User: How can a small protein grip a site that mixes oily side chains, polar loops and a strand whose backbone offers hydrogen bonds? The target is a leucine-rich repeat domain-containing protein from Portibacter lacus, and the design is an 80-residue minibinder.

Target sequence: MINTKSNLNYIKTLVLDTKVTCEDLRKLCDLSFFQNLEYLLFYNLECKEIPDNFTMLTKLEKLIVNSSDLDHLPTEILSLPSLKHLQFDVMDYQTYEGEIPASCKIEEIEFQSTPVKDLGNLVNISTLKSVGIEDPSSLNNTNENINLVVH

Starting binder: MSKIFEVFDAILDALIEKDIGKAKKIAEIFGLKLEEVEDKVEIYDEEGNKLTVFDLSKILKGDIKDLTLYILNLKYDRRR

Co-folded model of the target and the binder:
Amino acid sequence: MINTKSNLNYIKTLVLDTKVTCEDLRKLCDLSFFQNLEYLLFYNLECKEIPDNFTMLTKLEKLIVNSSDLDHLPTEILSLPSLKHLQFDVMDYQTYEGEIPASCKIEEIEFQSTPVKDLGNLVNISTLKSVGIEDPSSLNNTNENINLVVH
Amino acid sequence: MSKIFEVFDAILDALIEKDIGKAKKIAEIFGLKLEEVEDKVEIYDEEGNKLTVFDLSKILKGDIKDLTLYILNLKYDRRR
């Protein structure tokens, strides 16, 4: 049955095929129908510090960031309670040395065109099953329970 | 900003009713242009910037429970 109050509430996938700033992202996350998203793709995220209302995307299961200004993995992303698949492409990645939020349910992390030499504390994500990287032989640490996938 | 998404919602409702003419009239009232291109409906601002796209074939089939929203331009400013 179609919900005649607002049909945008049926949007499960958001594709941002444009530049997105921190201000843009904060405004988008405040929209009630965007809180139903399950899949989010950024083509160009020009934001170094993810706004704190990003955690309102509590149904988000898959996040792809094709290009970003991020130089670290934000805790706002790791804190998402439903996120299972995380993919970065072209990121200036810094080894993650923070704590893993209790809500983290990530099962797969993919790094494309993104040099990774050390997974850091990501190995402590209890749900993590696979990490996709270009050169797994260059990793300094790993966990035998994590399947390393070559890209 | 919230106003433009209300307009997109009204346009989508008209497309779900299969009334393309109504969708075009709604767009025009708000200074937008709706173009039907192959299996898609494309919505432009007054300057010709593409703002969003709807998958018309999916909508006409009634397959709307997991629609994709494409945002192609966020620099659209409306006077408030």

Advisor: It has to cover nonpolar surface while finding partners for the polar groups it buries. The structures and changes in binding described here are all computed, with none measured. Each variant makes replacements in the working design, the best binder so far, and is compared with it.

User: Binder Phe5, in the first helix, touches target Leu28, Leu31, Phe33 and Phe34, while Tyr70, in the fourth strand, meets target Val15. Does Phe5Ile + Tyr70Lys bind more tightly or more loosely?

Advisor: More loosely, by prediction, so the starting design stays. Ile5 keeps only Leu31 and Phe33, while Lys70 reaches target Val15 and Asp17. Losing either aromatic ring could reduce the surface buried.

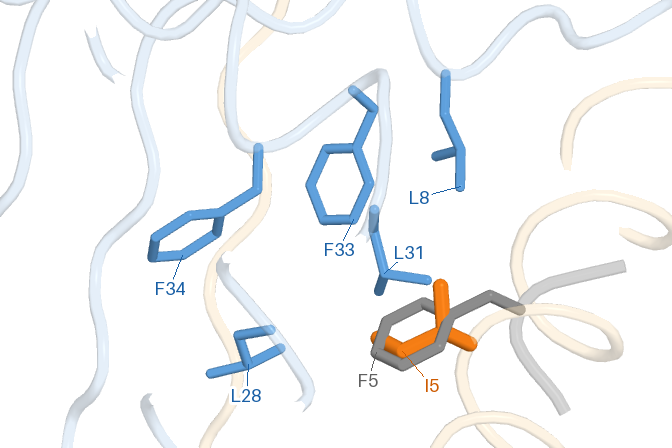
Phe5Ile near target Leu28, Leu31, Phe33 and Phe34, with the old side chain gray, the new one orange and target residues blue. Throughout, dashed lines are the polar contacts of just the one model drawn; the discussion ignores those that don't recur across predictions.

User: Binder Leu67 pairs its backbone with target Tyr10 and Lys12, and Lys75 has no lasting contact. With Leu67Asp + Lys75Leu, would binding remain the same?

Advisor: No, it is predicted to fall sharply, and the pair is dropped. Asp67 loses the backbone hydrogen bonds and only grazes the target, while Leu75 finds no partner. Aspartate is charged and poorly suited to strands, so it probably disturbs the pairing.

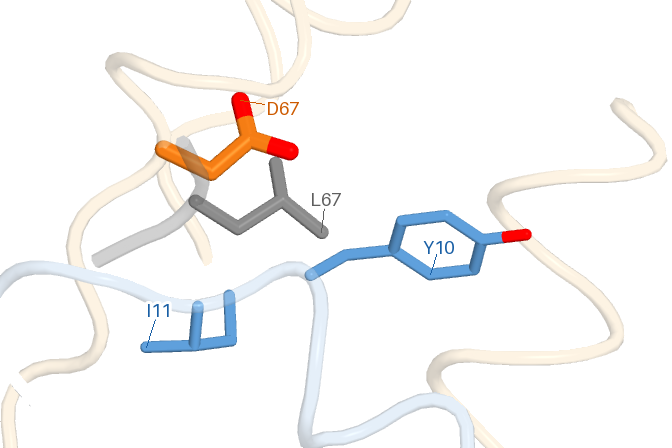
Leu67Asp beside target Tyr10 and Ile11.

User: Predict the consequence of Phe5Tyr + Leu74Val for target engagement. Binder Phe5 lies on the oily patch around target Leu31, and Leu74, in a loop, touches target Thr18 and Asp24.

Advisor: Probably weaker engagement, so neither is kept. Tyr5 still meets target Leu28, Leu31 and Phe33, but Val74 only brushes Thr18, and binder Leu67 loses its backbone pairing. Valine may be too short, though this variant cannot separate the replacements.

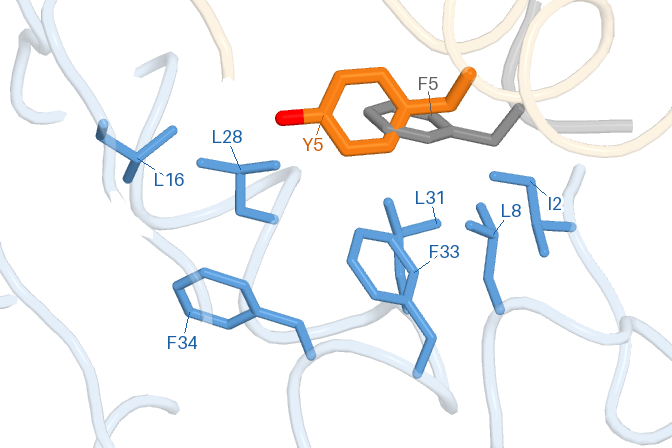
Phe5Tyr among target Leu8, Leu28, Leu31, Phe33 and Phe34.

User: Binder Thr52, in the third strand, has no regular target partner, and Tyr70 rests against target Val15. Is Thr52Val + Tyr70Trp tighter or looser?

Advisor: Tighter in the predictions, and it becomes the working design. Trp70 stays on Val15, and Val52 remains out of contact. Binder Lys65 gains a backbone hydrogen bond to target Lys12, and binder Ile71 reaches target Leu14. The larger ring may cover Val15 better, or valine may steady the binder's strand.

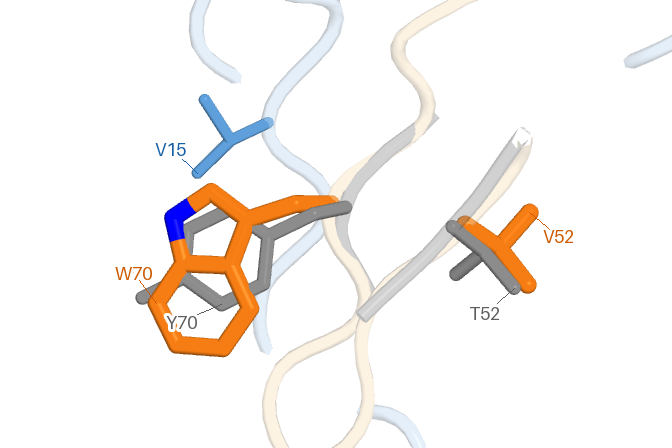
Tyr70Trp and Thr52Val, with target Val15.

User: Binder Ile64, in a loop, leans on target Tyr10, and strand residue Thr68 on target Thr13. Would Ile64Arg + Thr68Ile leave binding unchanged?

Advisor: No, computed binding drops greatly, and the variant is set aside. No reliable bound arrangement emerges, so its contacts are unknown. Charged arginine may be a poor substitute for isoleucine against Tyr10, but Ile68 could also contribute.

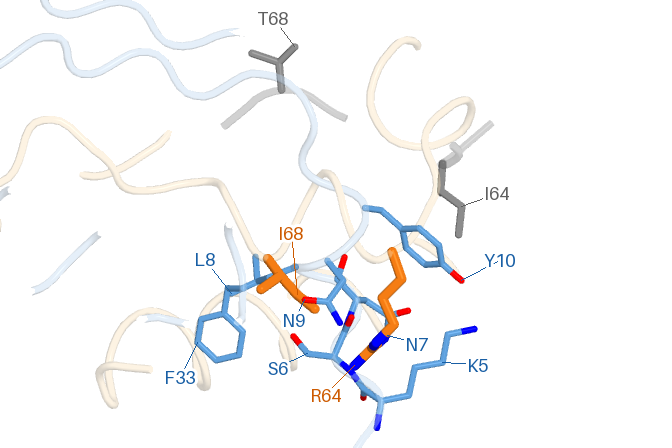
Thr68Ile and Ile64Arg laid onto the earlier design's pose, with target Asn7, Leu8, Tyr10 and Phe33.

User: Binder Ile16, in the first helix, contacts target Asn7, and loop residue Asn73 skims target Thr18. What does Ile16Val + Asn73Thr do to engagement?

Advisor: Probably no change in predicted engagement, so the working design stands. Val16 hardly reaches Asn7, and Thr73 has no persistent contact. Both original contacts seem to contribute little.

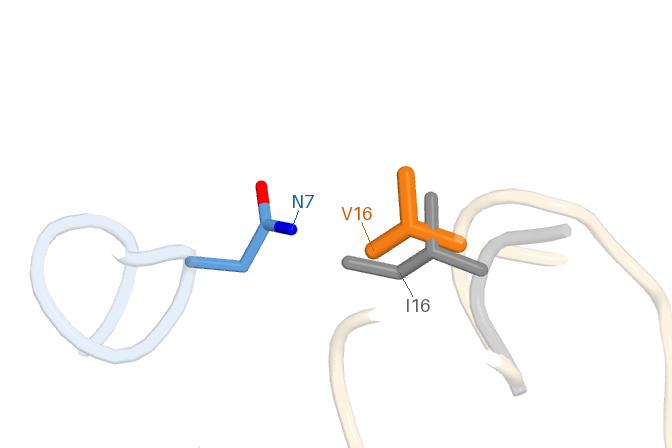
Ile16Val beside target Asn7.

User: Binder Asp9 hydrogen-bonds to target Ser6 and the backbone of Asn7 and Leu8, and touches Phe33. Its helix neighbor Leu12 lies against target Asn7 and Leu8. Does Asp9Thr + Leu12Asn tighten or loosen binding?

Advisor: Predicted binding is far looser, and the pair is discarded. The binder shifts, with Thr9 only grazing target Leu8 and Phe33, and Asn12 just brushing target Ile11. Losing hydrogen bonds and leucine's nonpolar bulk together may unseat the helix.

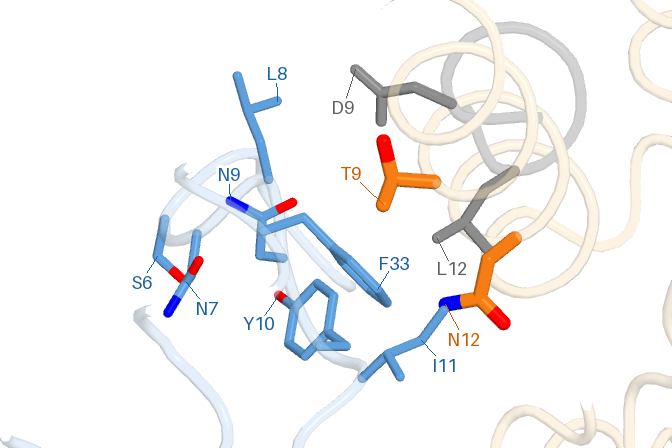
Asp9Thr and Leu12Asn near target Ser6, Asn7, Leu8, Ile11 and Phe33.

User: Binder Ile64 touches target Tyr10, and Leu74 touches target Thr18 and Asp24. If Ile64Val + Leu74Asn were the only difference, would binding hold steady?

Advisor: No, it is expected to decrease steeply, so the working design stays. The binder cannot be placed with confidence. Trimming one nonpolar side chain and making another polar may weaken the anchoring at either end of the pairing strand.

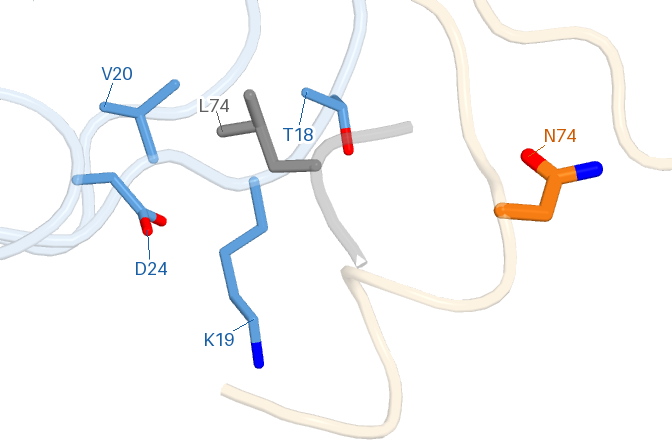
Leu74Asn laid onto the earlier design's pose, near target Thr18, Val20 and Asp24.

User: What follows for engagement from Asp9Asn + Asn49Asp? Binder Asp9 hydrogen-bonds to the target's Ser6 to Leu8 stretch, while loop residue Asn49 lacks a stable contact.

Advisor: Stronger engagement is predicted, and both are carried forward. Asn9 touches target Phe33 without the former hydrogen bonds, and Asp49 finds no partner, so the contacts do not explain the gain. Removing a charge beside oily residues might help, but Asp49 cannot be ruled out.

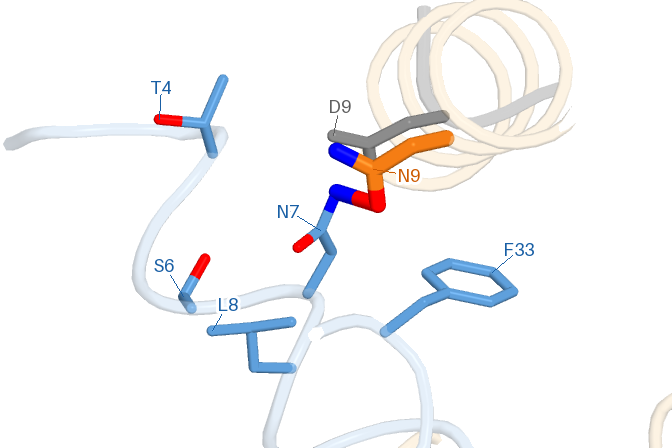
Asp9Asn near target Ser6, Asn7, Leu8 and Phe33.

User: Binder Asp66, in the loop before the pairing strand, sits against target Lys12. Does Asp66Trp bind more tightly or more loosely?

Advisor: Much more loosely, as modelled, and it is not kept. Trp66 still touches Lys12, so contact alone is not enough. Aspartate's negative charge probably complements the lysine, or its small size suits the loop.

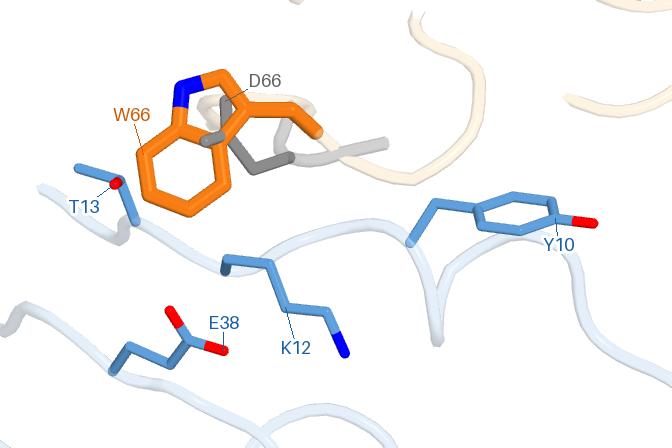
Asp66Trp near target Tyr10, Lys12, Thr13 and Glu38.

User: Binder Ile64 meets target Tyr10. Binder Leu69 nestles among target Ile11, Leu14, Phe33 and Phe34, pairing its backbone with Thr13 and Val15. Would binding be the same with Ile64Leu + Leu69Ile?

Advisor: No, a large decrease is predicted, and the pair is rejected. Leu64 keeps Tyr10, and Ile69 keeps its pairing but loses both phenylalanines. Binder Asp66 also loses target Lys12, and binder Leu67 its bond to Tyr10. Isoleucine branches nearer the backbone, which may keep position 69 from filling the pocket, though Leu64 may share the blame.

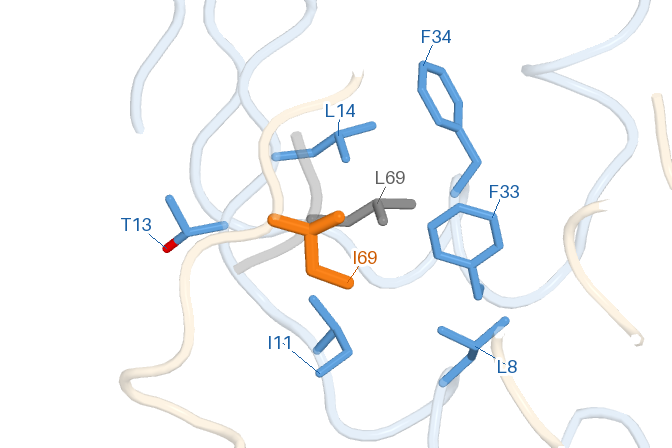
Leu69Ile among target Ile11, Leu14, Phe33 and Phe34.

User: Binder Leu69 occupies that pocket, while Ile71 touches target Leu14 and Leu16 and pairs with Val15 and Asp17. Predict engagement for Leu69Asp + Ile71Asp.

Advisor: Probably far weaker, so the working design is unchanged. There is no dependable model of the complex. Burying carboxylates against this oily surface would likely strip their water without supplying compensating partners.

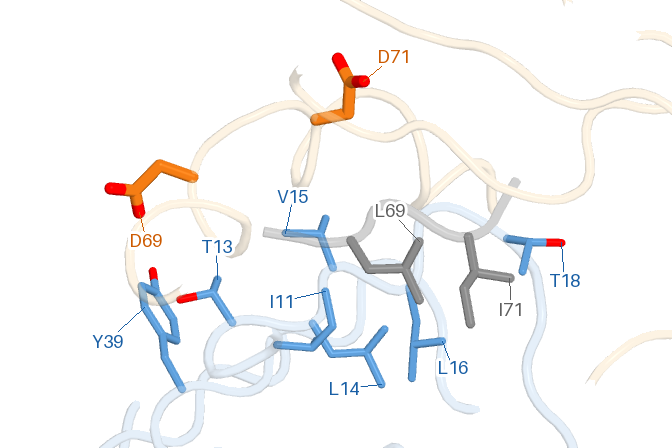
Leu69Asp and Ile71Asp laid onto the earlier design's pose, near target Ile11, Leu14, Val15 and Leu16.

User: Binder Phe5 now contacts target Leu28, Leu31 and Phe34. Is Phe5Tyr alone tighter or looser?

Advisor: Tighter, according to the prediction, and it joins the working design. Tyr5 meets target Leu8, Leu31 and Phe33, perhaps seating its ring better, with no hydrogen bond evident for the hydroxyl. This points to Leu74Val as the earlier pair's liability, although the surrounding design has since changed.

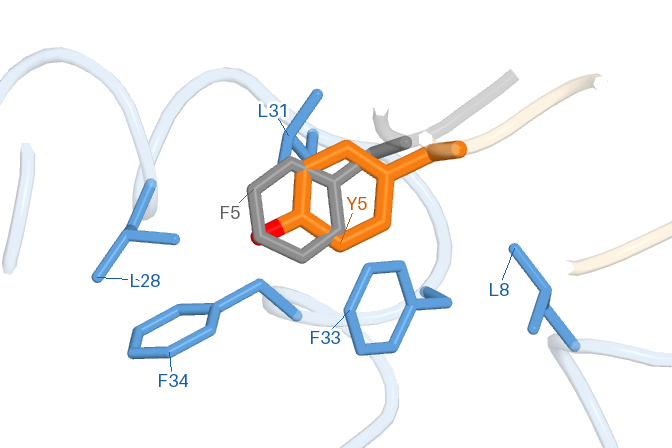
Phe5Tyr with target Leu8, Leu28, Leu31, Phe33 and Phe34.

User: In this working design, binder Asn9 does hydrogen-bond to target Ser6 and the backbone of Asn7 and Leu8, while Asn73 grazes target Thr18. Would Asn9Phe + Asn73Ser leave binding as it is?

Advisor: Yes, computed binding is about the same, and the pair is not adopted. Phe9 meets target Phe33, and Ser73 still grazes Thr18. Binder Leu12 moves to target Ile11, and binder Asp13 switches its hydrogen bond from target Asn7 to Ser6. Aromatic contact may offset the lost polar bonds.

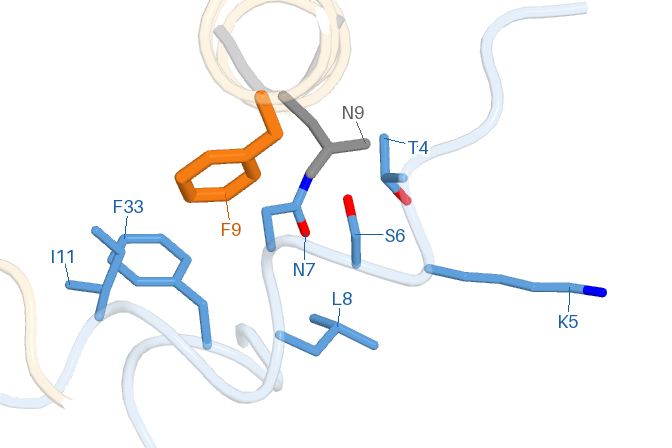
Asn9Phe near target Ser6, Asn7, Leu8 and Phe33.

User: Binder Asn73 lightly meets target Thr18, and Leu74 fits against target Thr18, Asp24 and Leu28. How would Asn73Leu + Leu74Tyr affect engagement?

Advisor: Much weaker engagement is expected, so neither is retained. The binder's placement becomes uncertain. Since position 73 tolerates other replacements, the likelier cause is tyrosine crowding the space that leucine fills.

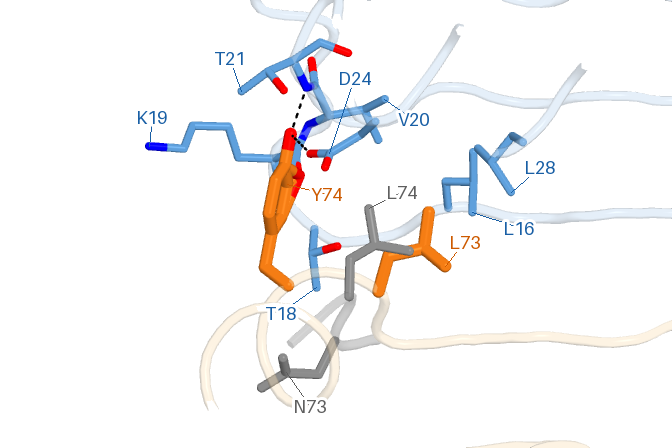
Leu74Tyr and Asn73Leu near target Leu16, Thr18, Asp24 and Leu28.

User: Binder Leu12 touches target Asn7 and Leu8, and Leu69, on the paired strand, touches target Ile11, Leu14 and Phe33. Does Leu12Tyr + Leu69Gln hold more tightly or more loosely?

Advisor: Far more loosely, by prediction, and the working design stays. No trustworthy arrangement is available to inspect. Glutamine would put a polar amide in an oily pocket, and tyrosine may be too bulky on the helix, so either could be responsible.

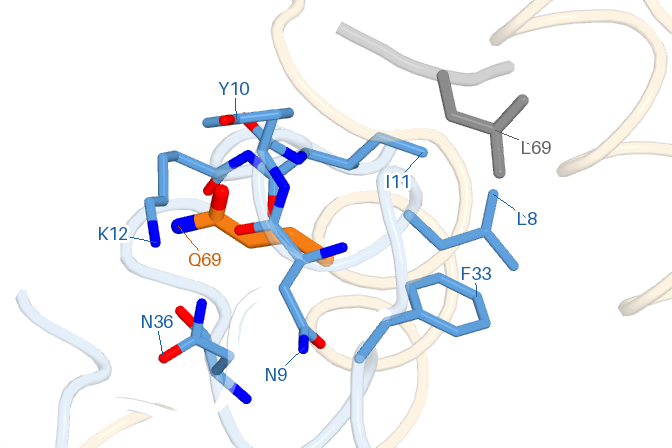
Leu69Gln laid onto the earlier design's pose, near target Leu8, Ile11 and Phe33.

User: Which design is best overall?

Advisor: The one carrying Phe5Tyr + Asp9Asn + Asn49Asp + Thr52Val + Tyr70Trp. Its predicted binding is far better than the starting design's, and its interface is confidently modelled.

Final binder: MSKIYEVFNAILDALIEKDIGKAKKIAEIFGLKLEEVEDKVEIYDEEGDKLVVFDLSKILKGDIKDLTLWILNLKYDRRR

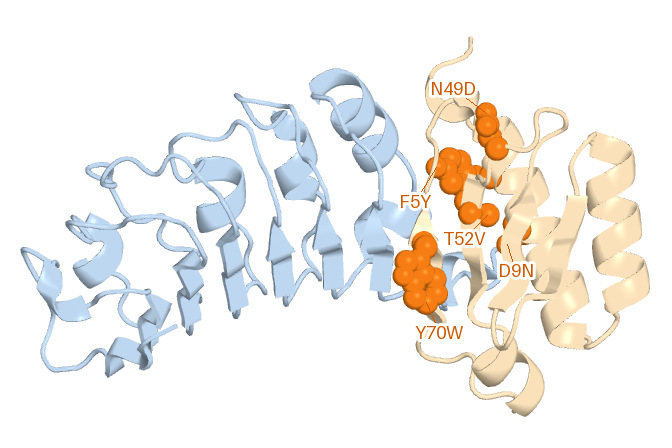
The whole final complex, with the target pale blue, the binder pale orange and side chains that differ from the start as orange spheres.

User: What does this target want from a binder?

Advisor: The predictions favor a strand whose residues 67, 69 and 71 pair with the target backbone from Tyr10 to Asp17. Their side chains are best kept nonpolar, with binder Leu69 reaching target Ile11, Leu14 and Phe33, and binder Ile71 covering target Leu14 and Leu16. Between them, binder Trp70 lies over target Val15. Flanking the strand, the favored binder residues are Ile64 against target Tyr10, Asp66 beside target Lys12, and Leu74 against target Thr18, Asp24 and Leu28.

On the binder's helix, the predictions favor an aromatic ring at 5, preferably tyrosine, leucine at 12, and asparagine or phenylalanine at 9. Positions 16 and 73 appear to tolerate modest changes.

They disfavor tryptophan at 66, charged or polar side chains at 67, 69 and 71, and changes of size or branching at 12, 64, 69 and 74. Only Phe5Tyr and Asp66Trp are isolated, so the other preferences are inferences from paired replacements.